An exposed β-sheet poses an awkward chemical problem: a binder must cover its greasy side chains while accommodating the charged ones among them. This site, on a VOC family protein from Streptosporangiales, offered such a mixture of strands and bordering loops. The starting binder had 63 residues, forming two helices joined by an acidic loop.

Target sequence: MTPHITGREKAAVPDPLGIQALSACISVGDLDACIAWYTQNLGFRLLKLVQFPELGARVAFLTGHSLRLELAEQAEAEPGPRRQDPPRHSVVRGVTQIAFYVTDAESILARARQHGLNVAMDLATVPELGLKAFFVRDPEENLIEFIELTDA

Starting binder: MTEEELRRKLRRMDRGMRRLMDEIDRSDDDDGDDGWSKEELKAVIKRYFRFFKELLREKARRQ

The predicted pose of the binder on its target:
């Protein structure tokens, strides 16, 4: 028995929770540096900067790549522990990195080095897994991973 | 901080929030922003006002 499938373009992946988007929120010690870093190096743009002088706080809303970043600076916030470099970045539980899937990891790494970005792990080419990946750190020292899926 | 000082700061934050909402509403064209719609941006900003107002109340209770 052959299933009868209409010609309709398939809908987005089913999501019984109705999730529409992901936003990452990062508490940062130097908001201006982080805004510059994400806009200059990862192609985000600053959509809005909101100030909360009563708390000594500022929040930047960045957009790009169908993604949302919220960068929050508070005068009394303390630095968190530095996540260890890969491959030890998962020895402490919690969020370990933000990963971007990209089409050309070598090109992005070359640009990162040209601009003096902090490369936390050099390019690893893993043909048996069909990927290339590397890590940098943003100015708050969060791990940012770039993953290229390659043909087997 | 005193209760009077807290109320003054909270009122100032409420006025700031209303101003920001009006500014966003008056924005002419955000026709291709892949990040936030106007409604979403307003909502997330209001959420930060709510969080920071609560932090301010917490500070006032700790004296």
């Amino acid at each position: 028995m052959t299933p009868h499938i209409t010609g309709r373009e398939k809908a987005a992946v089913p999501d019984p929770l109705g999730i529409q988007a992901l936003s990452a929120c990062i508490s940062v010690g130097d908001l201006d540096a982080c805004i510059a870093w994400y806009t200059q190096n990862l192609g985000f743009r600053l959509l809005k900067l909101v100030q909360f002088p009563e708390l000594g706080a500022r929040v930047a809303f960045l957009t790009g790549h169908s993604l949302r970043l919220e960068l929050a600076e508070q005068a009394e916030a303390e630095p968190g522990p530095r996540r260890q470099d890969p491959p030890r970045h998962s020895v402490v539980r919690g969020v370990t990195q933000i990963a971007f899937y990209v089409t050309d990891a070598e090109s992005i790494l070359a640009r990162a080095r040209q601009h003096g970005l902090n490369v936390a792990m050099d390019l690893a080419t893993v043909p048996e897994l069909g990927l290339k990946a590397f890590f940098v750190r943003d100015p708050e020292e969060n791990l940012i991973e770039f993953i290229e899926l390659t043909d087997a | 901080m005193t209760e009077e000082e807290l109320r003054r700061k909270l009122r100032r934050m409420d006025r700031g929030m209303r101003r920001l909402m009006d500014e966003i509403d008056r924005s002419d064209d955000d026709d291709g922003d892949d990040g936030w719609s106007k409604e979403e941006l307003k909502a997330v900003i209001k959420r930060y006002f709510r969080f920071f107002k609560e932090l301010l109340r917490e500070k006032a209770r700790r004296q």

All structures and binding effects here came from computation rather than measurement. Each mutant was made from the best design so far and compared with it. Target residues are labelled as such; all others are the binder's.

## Mutant 1: V44A, L55M

With V44A and L55M, the binder was predicted to outperform the starting design. In the second helix, A44 still reached target F61 despite its smaller size. Flexible M55 settled against target L55 and Q74, which the leucine had only grazed. That closer fit may have helped, though neither substitution was tested alone. Both were carried forward.

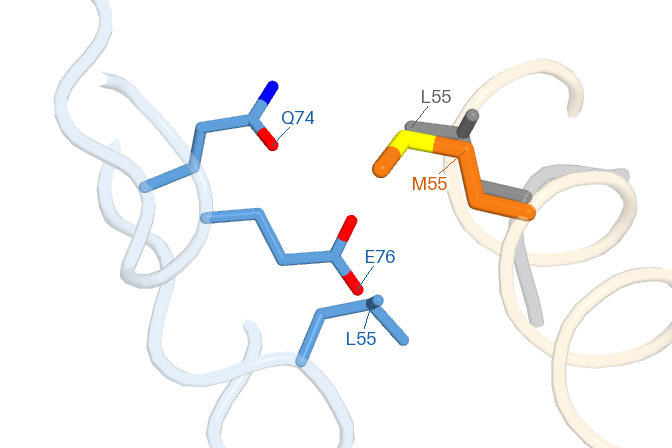
L55M beside target L55, Q74 and E76, with the old side chain gray, the new one orange and target residues blue. These views use one predicted model apiece and draw its polar contacts as dashes; the text follows the consensus of the predictions, so the two can differ.

## Mutant 2: K9M, D33K

After K9M and D33K, predicted binding was about as before. In the first helix, M9 lay against target E54 just as the lysine had. The loop's D33 had no stable partner at this stage, and K33 only brushed target S66, so little was gained or lost. Neither was kept.

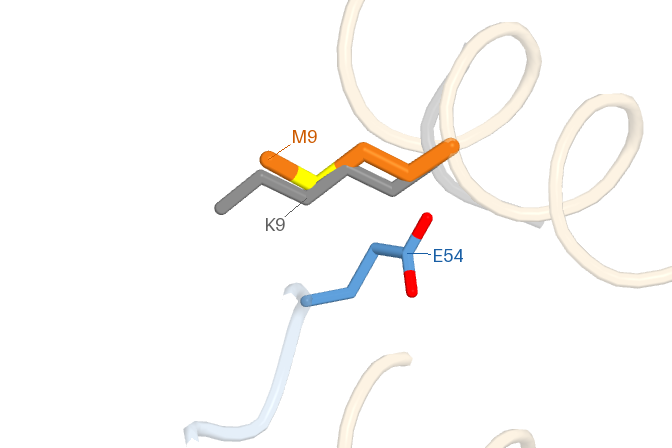
K9M beside target E54.

## Mutant 3: E23F, E40Y

Once E23F and E40Y were introduced, binding was expected to decrease. The glutamates had formed salt bridges, E23 with target K48 and E40 with target R68. F23 made little contact, while Y40 leaned on target R68 and hydrogen-bonded to target Q20, apparently a poor exchange for charge pairing. The mutant was discarded.

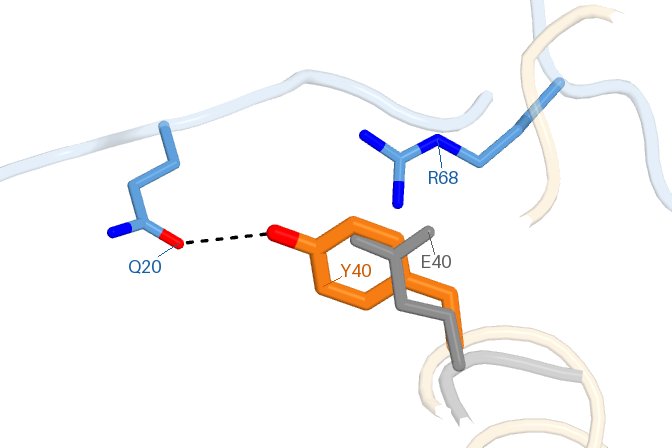
E40Y with target Q20 and R68.

## Mutant 4: R12A, E40F, I45V, F49Y

Under R12A, E40F, I45V and F49Y, the modelled interface became weaker. V45 still met target V50 and F61, and Y49 still met target F52. However, A12 and F40 gave up salt bridges to target E54 and R68, and D34 lost its bridge to target R45. The missing charge pairs were a plausible cause, and nothing was kept.

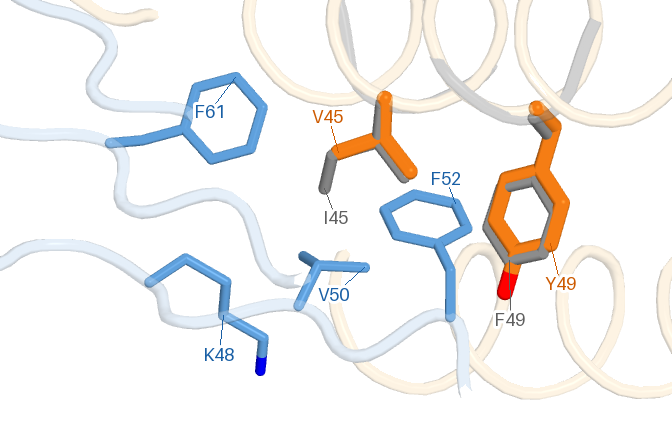
I45V and F49Y near target K48, V50, F52 and F61.

## Mutant 5: S27M, D28P, W36Y, Y48W

Here S27M, D28P, W36Y and Y48W were examined, and predicted binding was enhanced. The larger ring of W48 extended to target C25 and A72 while retaining the tyrosine's contacts with target F52, V59 and F61 and a hydrogen bond to target E70. Tryptophan suits such a spot, offering a broad nonpolar face and a donor at its edge.

In the loop, Y36 stayed against target L47, F61 and R68 and also hydrogen-bonded to target E70. M27 just reached target L47, and P28 had no lasting contact. The credit could not be divided, and all four were carried forward.

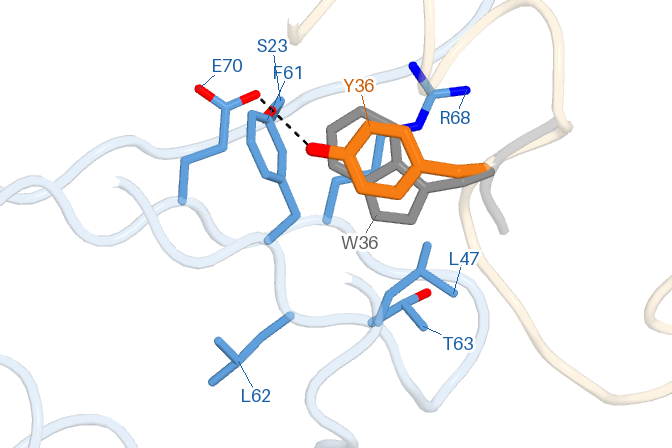
W36Y among target L47, F61, R68 and E70.

## Mutant 6: L41I, I45T

For L41I with I45T, the computed verdict was unfavorable. I41 preserved the leucine's contacts with target L47 and F61. The smaller, polar T45 nearly lost hold of target V50 and F61, and W48 also left target F61. Poorer coverage of this hydrophobic patch probably mattered, and the pair was dropped.

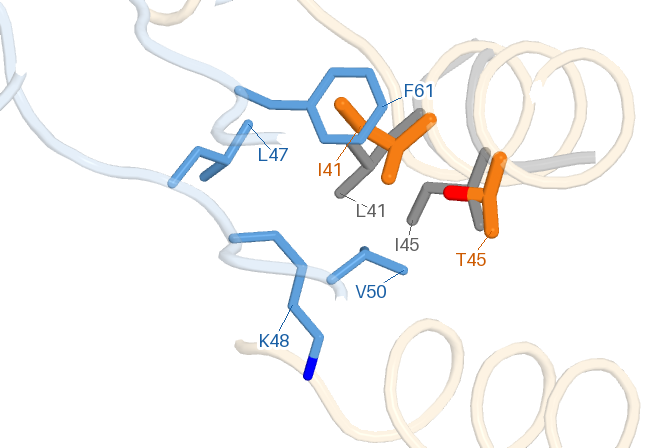
L41I and I45T facing target L47, K48, V50 and F61.

## Mutant 7: M13Y, M55S

With M13Y and M55S, the binder was predicted to underperform the best design so far. Y13 stayed on target E54 but traded target L55 for target F52, which W48 no longer touched. Short S55 scarcely reached target L55. Both substitutions thus uncovered the same leucine, a possible reason for the decline. Neither was retained.

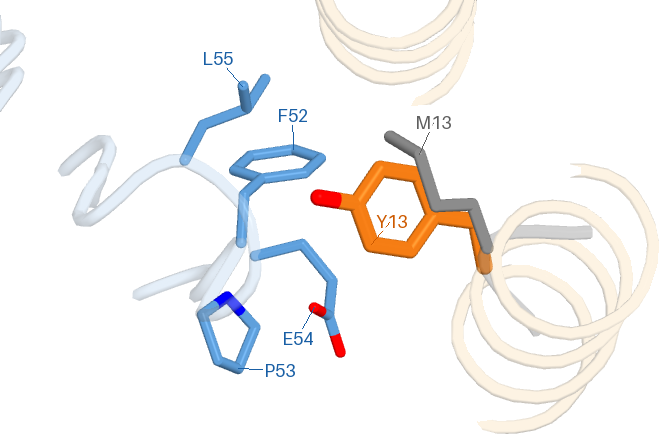
M13Y beside target F52, P53, E54 and L55.

## Mutant 8: L41N, F52L

After L41N and F52L, the binder was expected to bind far more loosely. Polar N41 abandoned target L47 and F61 to hydrogen-bond with target R68. L52 held target F52 and L55 but, unlike the phenylalanine, missed target A57 and Q74. Thinner nonpolar packing at both ends of the helix's footprint probably explained the loss, and the mutant was set aside.

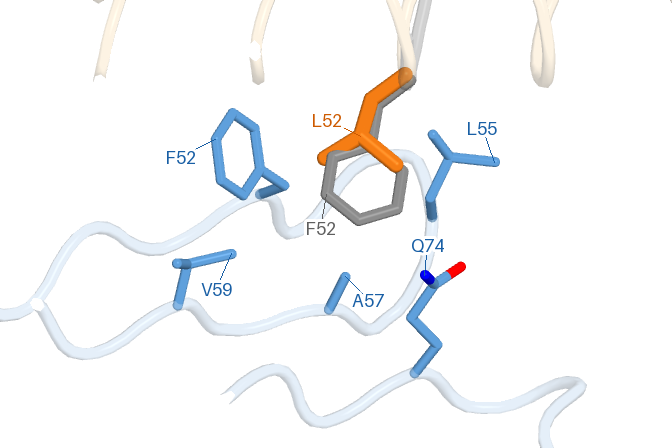
F52L among target F52, L55, A57, V59 and Q74.

## Mutant 9: D33Y, D34E, E40K, L56F

Once D33Y, D34E, E40K and L56F were made, binding was expected to fall sharply. K40 placed a positive charge beside target R68, turning attraction into likely repulsion. Y33 replaced a salt bridge to target R45 with packing and a hydrogen bond. E34 gained contact with target T63 and G64, and F56 stayed on target L55. The charge reversal was the clearest suspect, and none was kept.

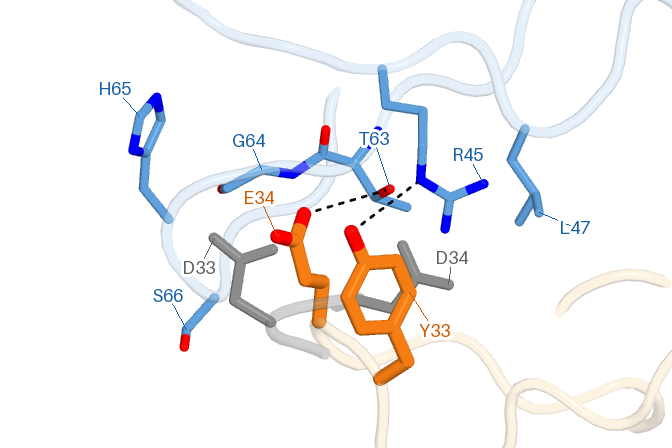
D34E and D33Y near target R45, T63, G64 and S66.

## Mutant 10: K9M, D22A, D33K, K38R

Under K9M, D22A, D33K and K38R, the predicted interface became stronger. M9 remained on target E54, while A22 and R38 had no steady partners. K33 gave up the aspartate's bridge to target R45, but its backbone hydrogen-bonded to target S66. D34 now paired with target R45 and formed backbone hydrogen bonds with target G64 and S66.

A better-seated loop may have been the benefit. Since K9M and D33K had been neutral in mutant 2, the other substitutions or the changed background probably mattered. All four were carried forward.

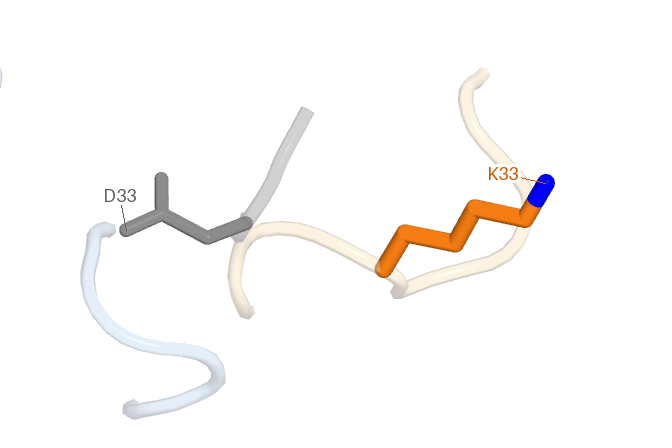
D33K, with the old binder laid onto the new pose and no target residue close enough to be drawn.

## Mutant 11: D34R, E40L, L41D, A44V

Here D34R, E40L, L41D and A44V were examined, and modelled binding was greatly diminished. R34 lost the bridge to target R45 and the backbone bonds to the target's loop. L40 let go of target R68. D41 took over that salt bridge but left target L47, K48 and F61, while V44 still touched target F61. Relocating the charge pair apparently could not offset these losses, and the mutant was discarded.

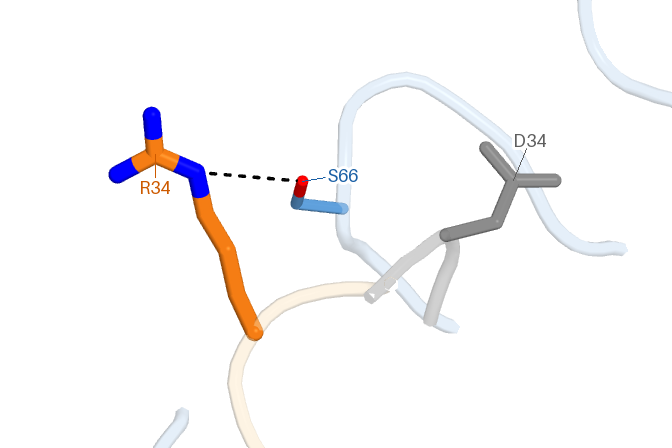
D34R near target S66, with the old binder laid onto the new pose.

## Mutant 12: R12L, D34E, F49W, K59A

For R12L, D34E, F49W and K59A, the predicted verdict was unfavorable. E34 reproduced the aspartate's interactions, and A59 removed only glancing contacts. More likely causes were L12, which could not form a salt bridge to target E54, and bulky W49, which lost target V50 and only skimmed target F52. None was retained.

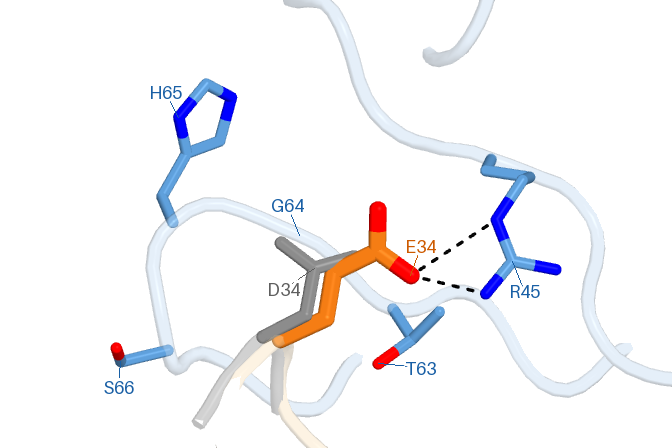
D34E with target R45, T63, G64, H65 and S66.

## Mutant 13: L41I, M55Q

With L41I and M55Q, the binder was predicted to perform like the best design so far. I41 lost target K48 but still covered target L47 and F61. Q55 hydrogen-bonded to target Q74, which the methionine now barely reached. This tolerance of isoleucine pointed toward I45T as the liability in mutant 6. The pair was not adopted.

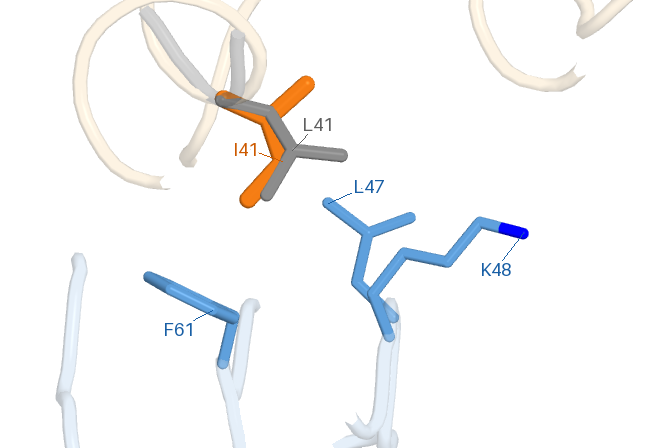
L41I against target L47, K48 and F61.

## Mutant 14: E23D, A44G, F49L, L56I

After E23D, A44G, F49L and L56I, predicted binding was roughly unchanged. Shorter D23 lost the salt bridge to target K48, and G44 hardly met target F61. L49 kept target F52 but not target V50, and I56 stayed on target L55. R12 also lost its bridge to target E54. The contacts did not explain why these losses cost so little, and nothing was carried forward.

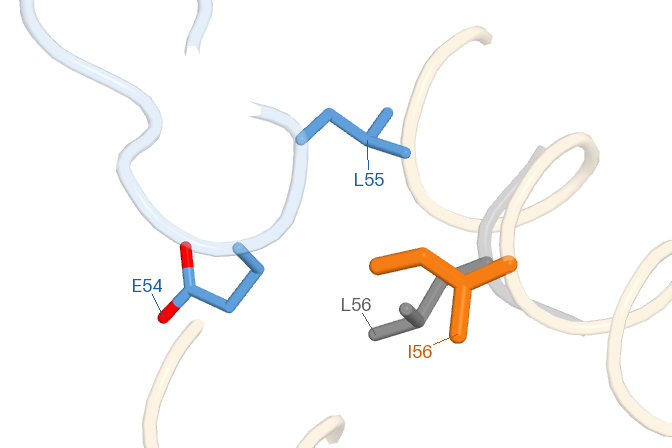
L56I beside target E54 and L55.

## Mutant 15: D34E, G35V, E40D, W48Y

Once D34E, G35V, E40D and W48Y were introduced, binding was expected to decrease greatly. Y48 still hydrogen-bonded to target E70 but fell short of target C25 and A72. D40 kept the bridge to target R68. V35 pressed against target S66 and R68, while E34 detached. Because E34 had stayed attached in mutant 12, replacing flexible G35 may have distorted the loop. The mutant was dropped.

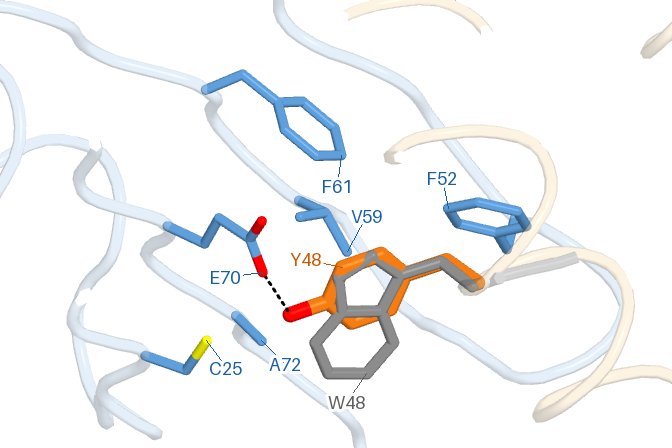
W48Y among target C25, F52, V59, F61, E70 and A72.

## Mutant 16: E4A, M27S, I45M, M55L

Under E4A, M27S, I45M and M55L, the modelled interface became much weaker. Position 4 lay away from the target, M45 added target K48 to its contacts, and L55 rested on target L55. S27, however, lost the methionine's hold on target L47, and K33 and D34 lost backbone bonds to the target's loop. M27 may have helped seat the binder's loop, though this was not isolated. None was kept.

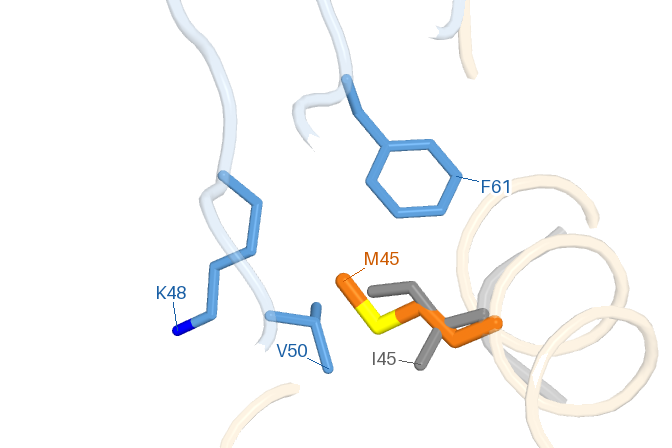
I45M facing target K48, V50 and F61.

## Mutant 17: Y36H, L41A, W48F, K59R

Here Y36H, L41A, W48F and K59R were examined, and predicted binding was sharply diminished. H36 and A41 both withdrew from target F61 and largely uncovered target L47. F48 lost target F52 and A72 and, lacking a donor, could not hydrogen-bond to target E70, a bond also lost at position 36. R59 gained a salt bridge to target E76, apparently too little compensation. The mutant was discarded.

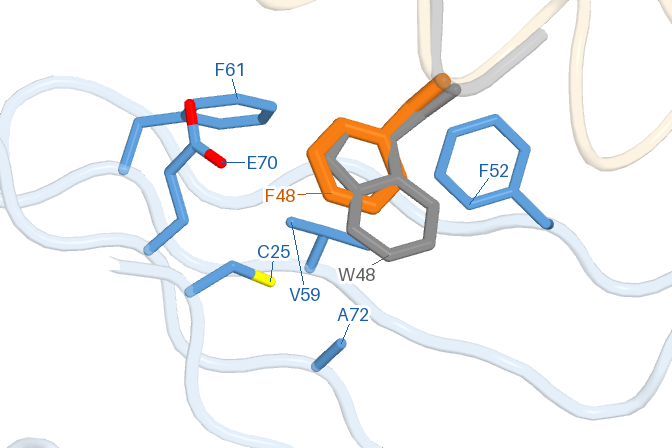
W48F among target C25, F52, V59, F61, E70 and A72.

## What the predictions favored

The best design overall was mutant 10, which also carried the substitutions of mutants 1 and 5. It was predicted to bind far better than the start, with a confidently modelled interface.

Final binder: MTEEELRRMLRRMDRGMRRLMAEIDRMPDDDGKDGYSREELKAAIKRWFRFFKEMLREKARRQ

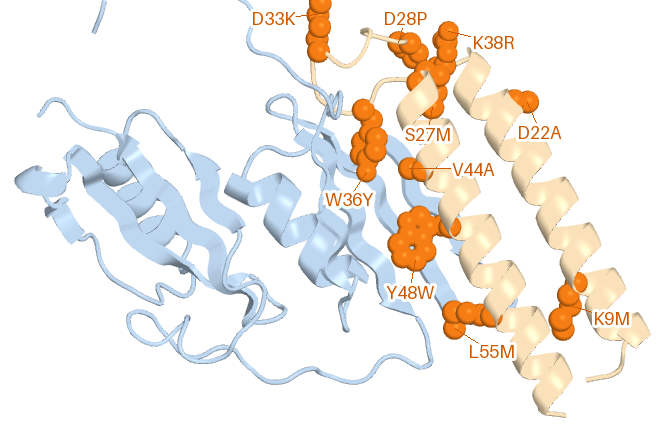
The final complex, with the target pale blue, the binder pale orange and side chains that differ from the start shown as orange spheres.

Because substitutions came in groups, each positional preference remained an inference. The predictions favored a continuous nonpolar face over the target's strands: leucine or isoleucine at 41, isoleucine at 45, and phenylalanine at 52, with room for a small residue at 44. They favored tryptophan at 48 and tyrosine at 36, rings that covered the sheet while hydrogen-bonding to target E70.

Around that core, they favored an acid at 40 facing target R68, methionine at 27 on target L47, and D34 and G35 holding the binder's loop against target R45 and the stretch from target T63 to R68. Position 55 accepted methionine or glutamine, and the salt bridges from R12 and E23 appeared less essential. The changes to avoid, by these predictions, were polar or undersized residues at 41 and 45, smaller side chains at 36, 48 and 52, and positive charges at 34 or 40, beside the target's arginines.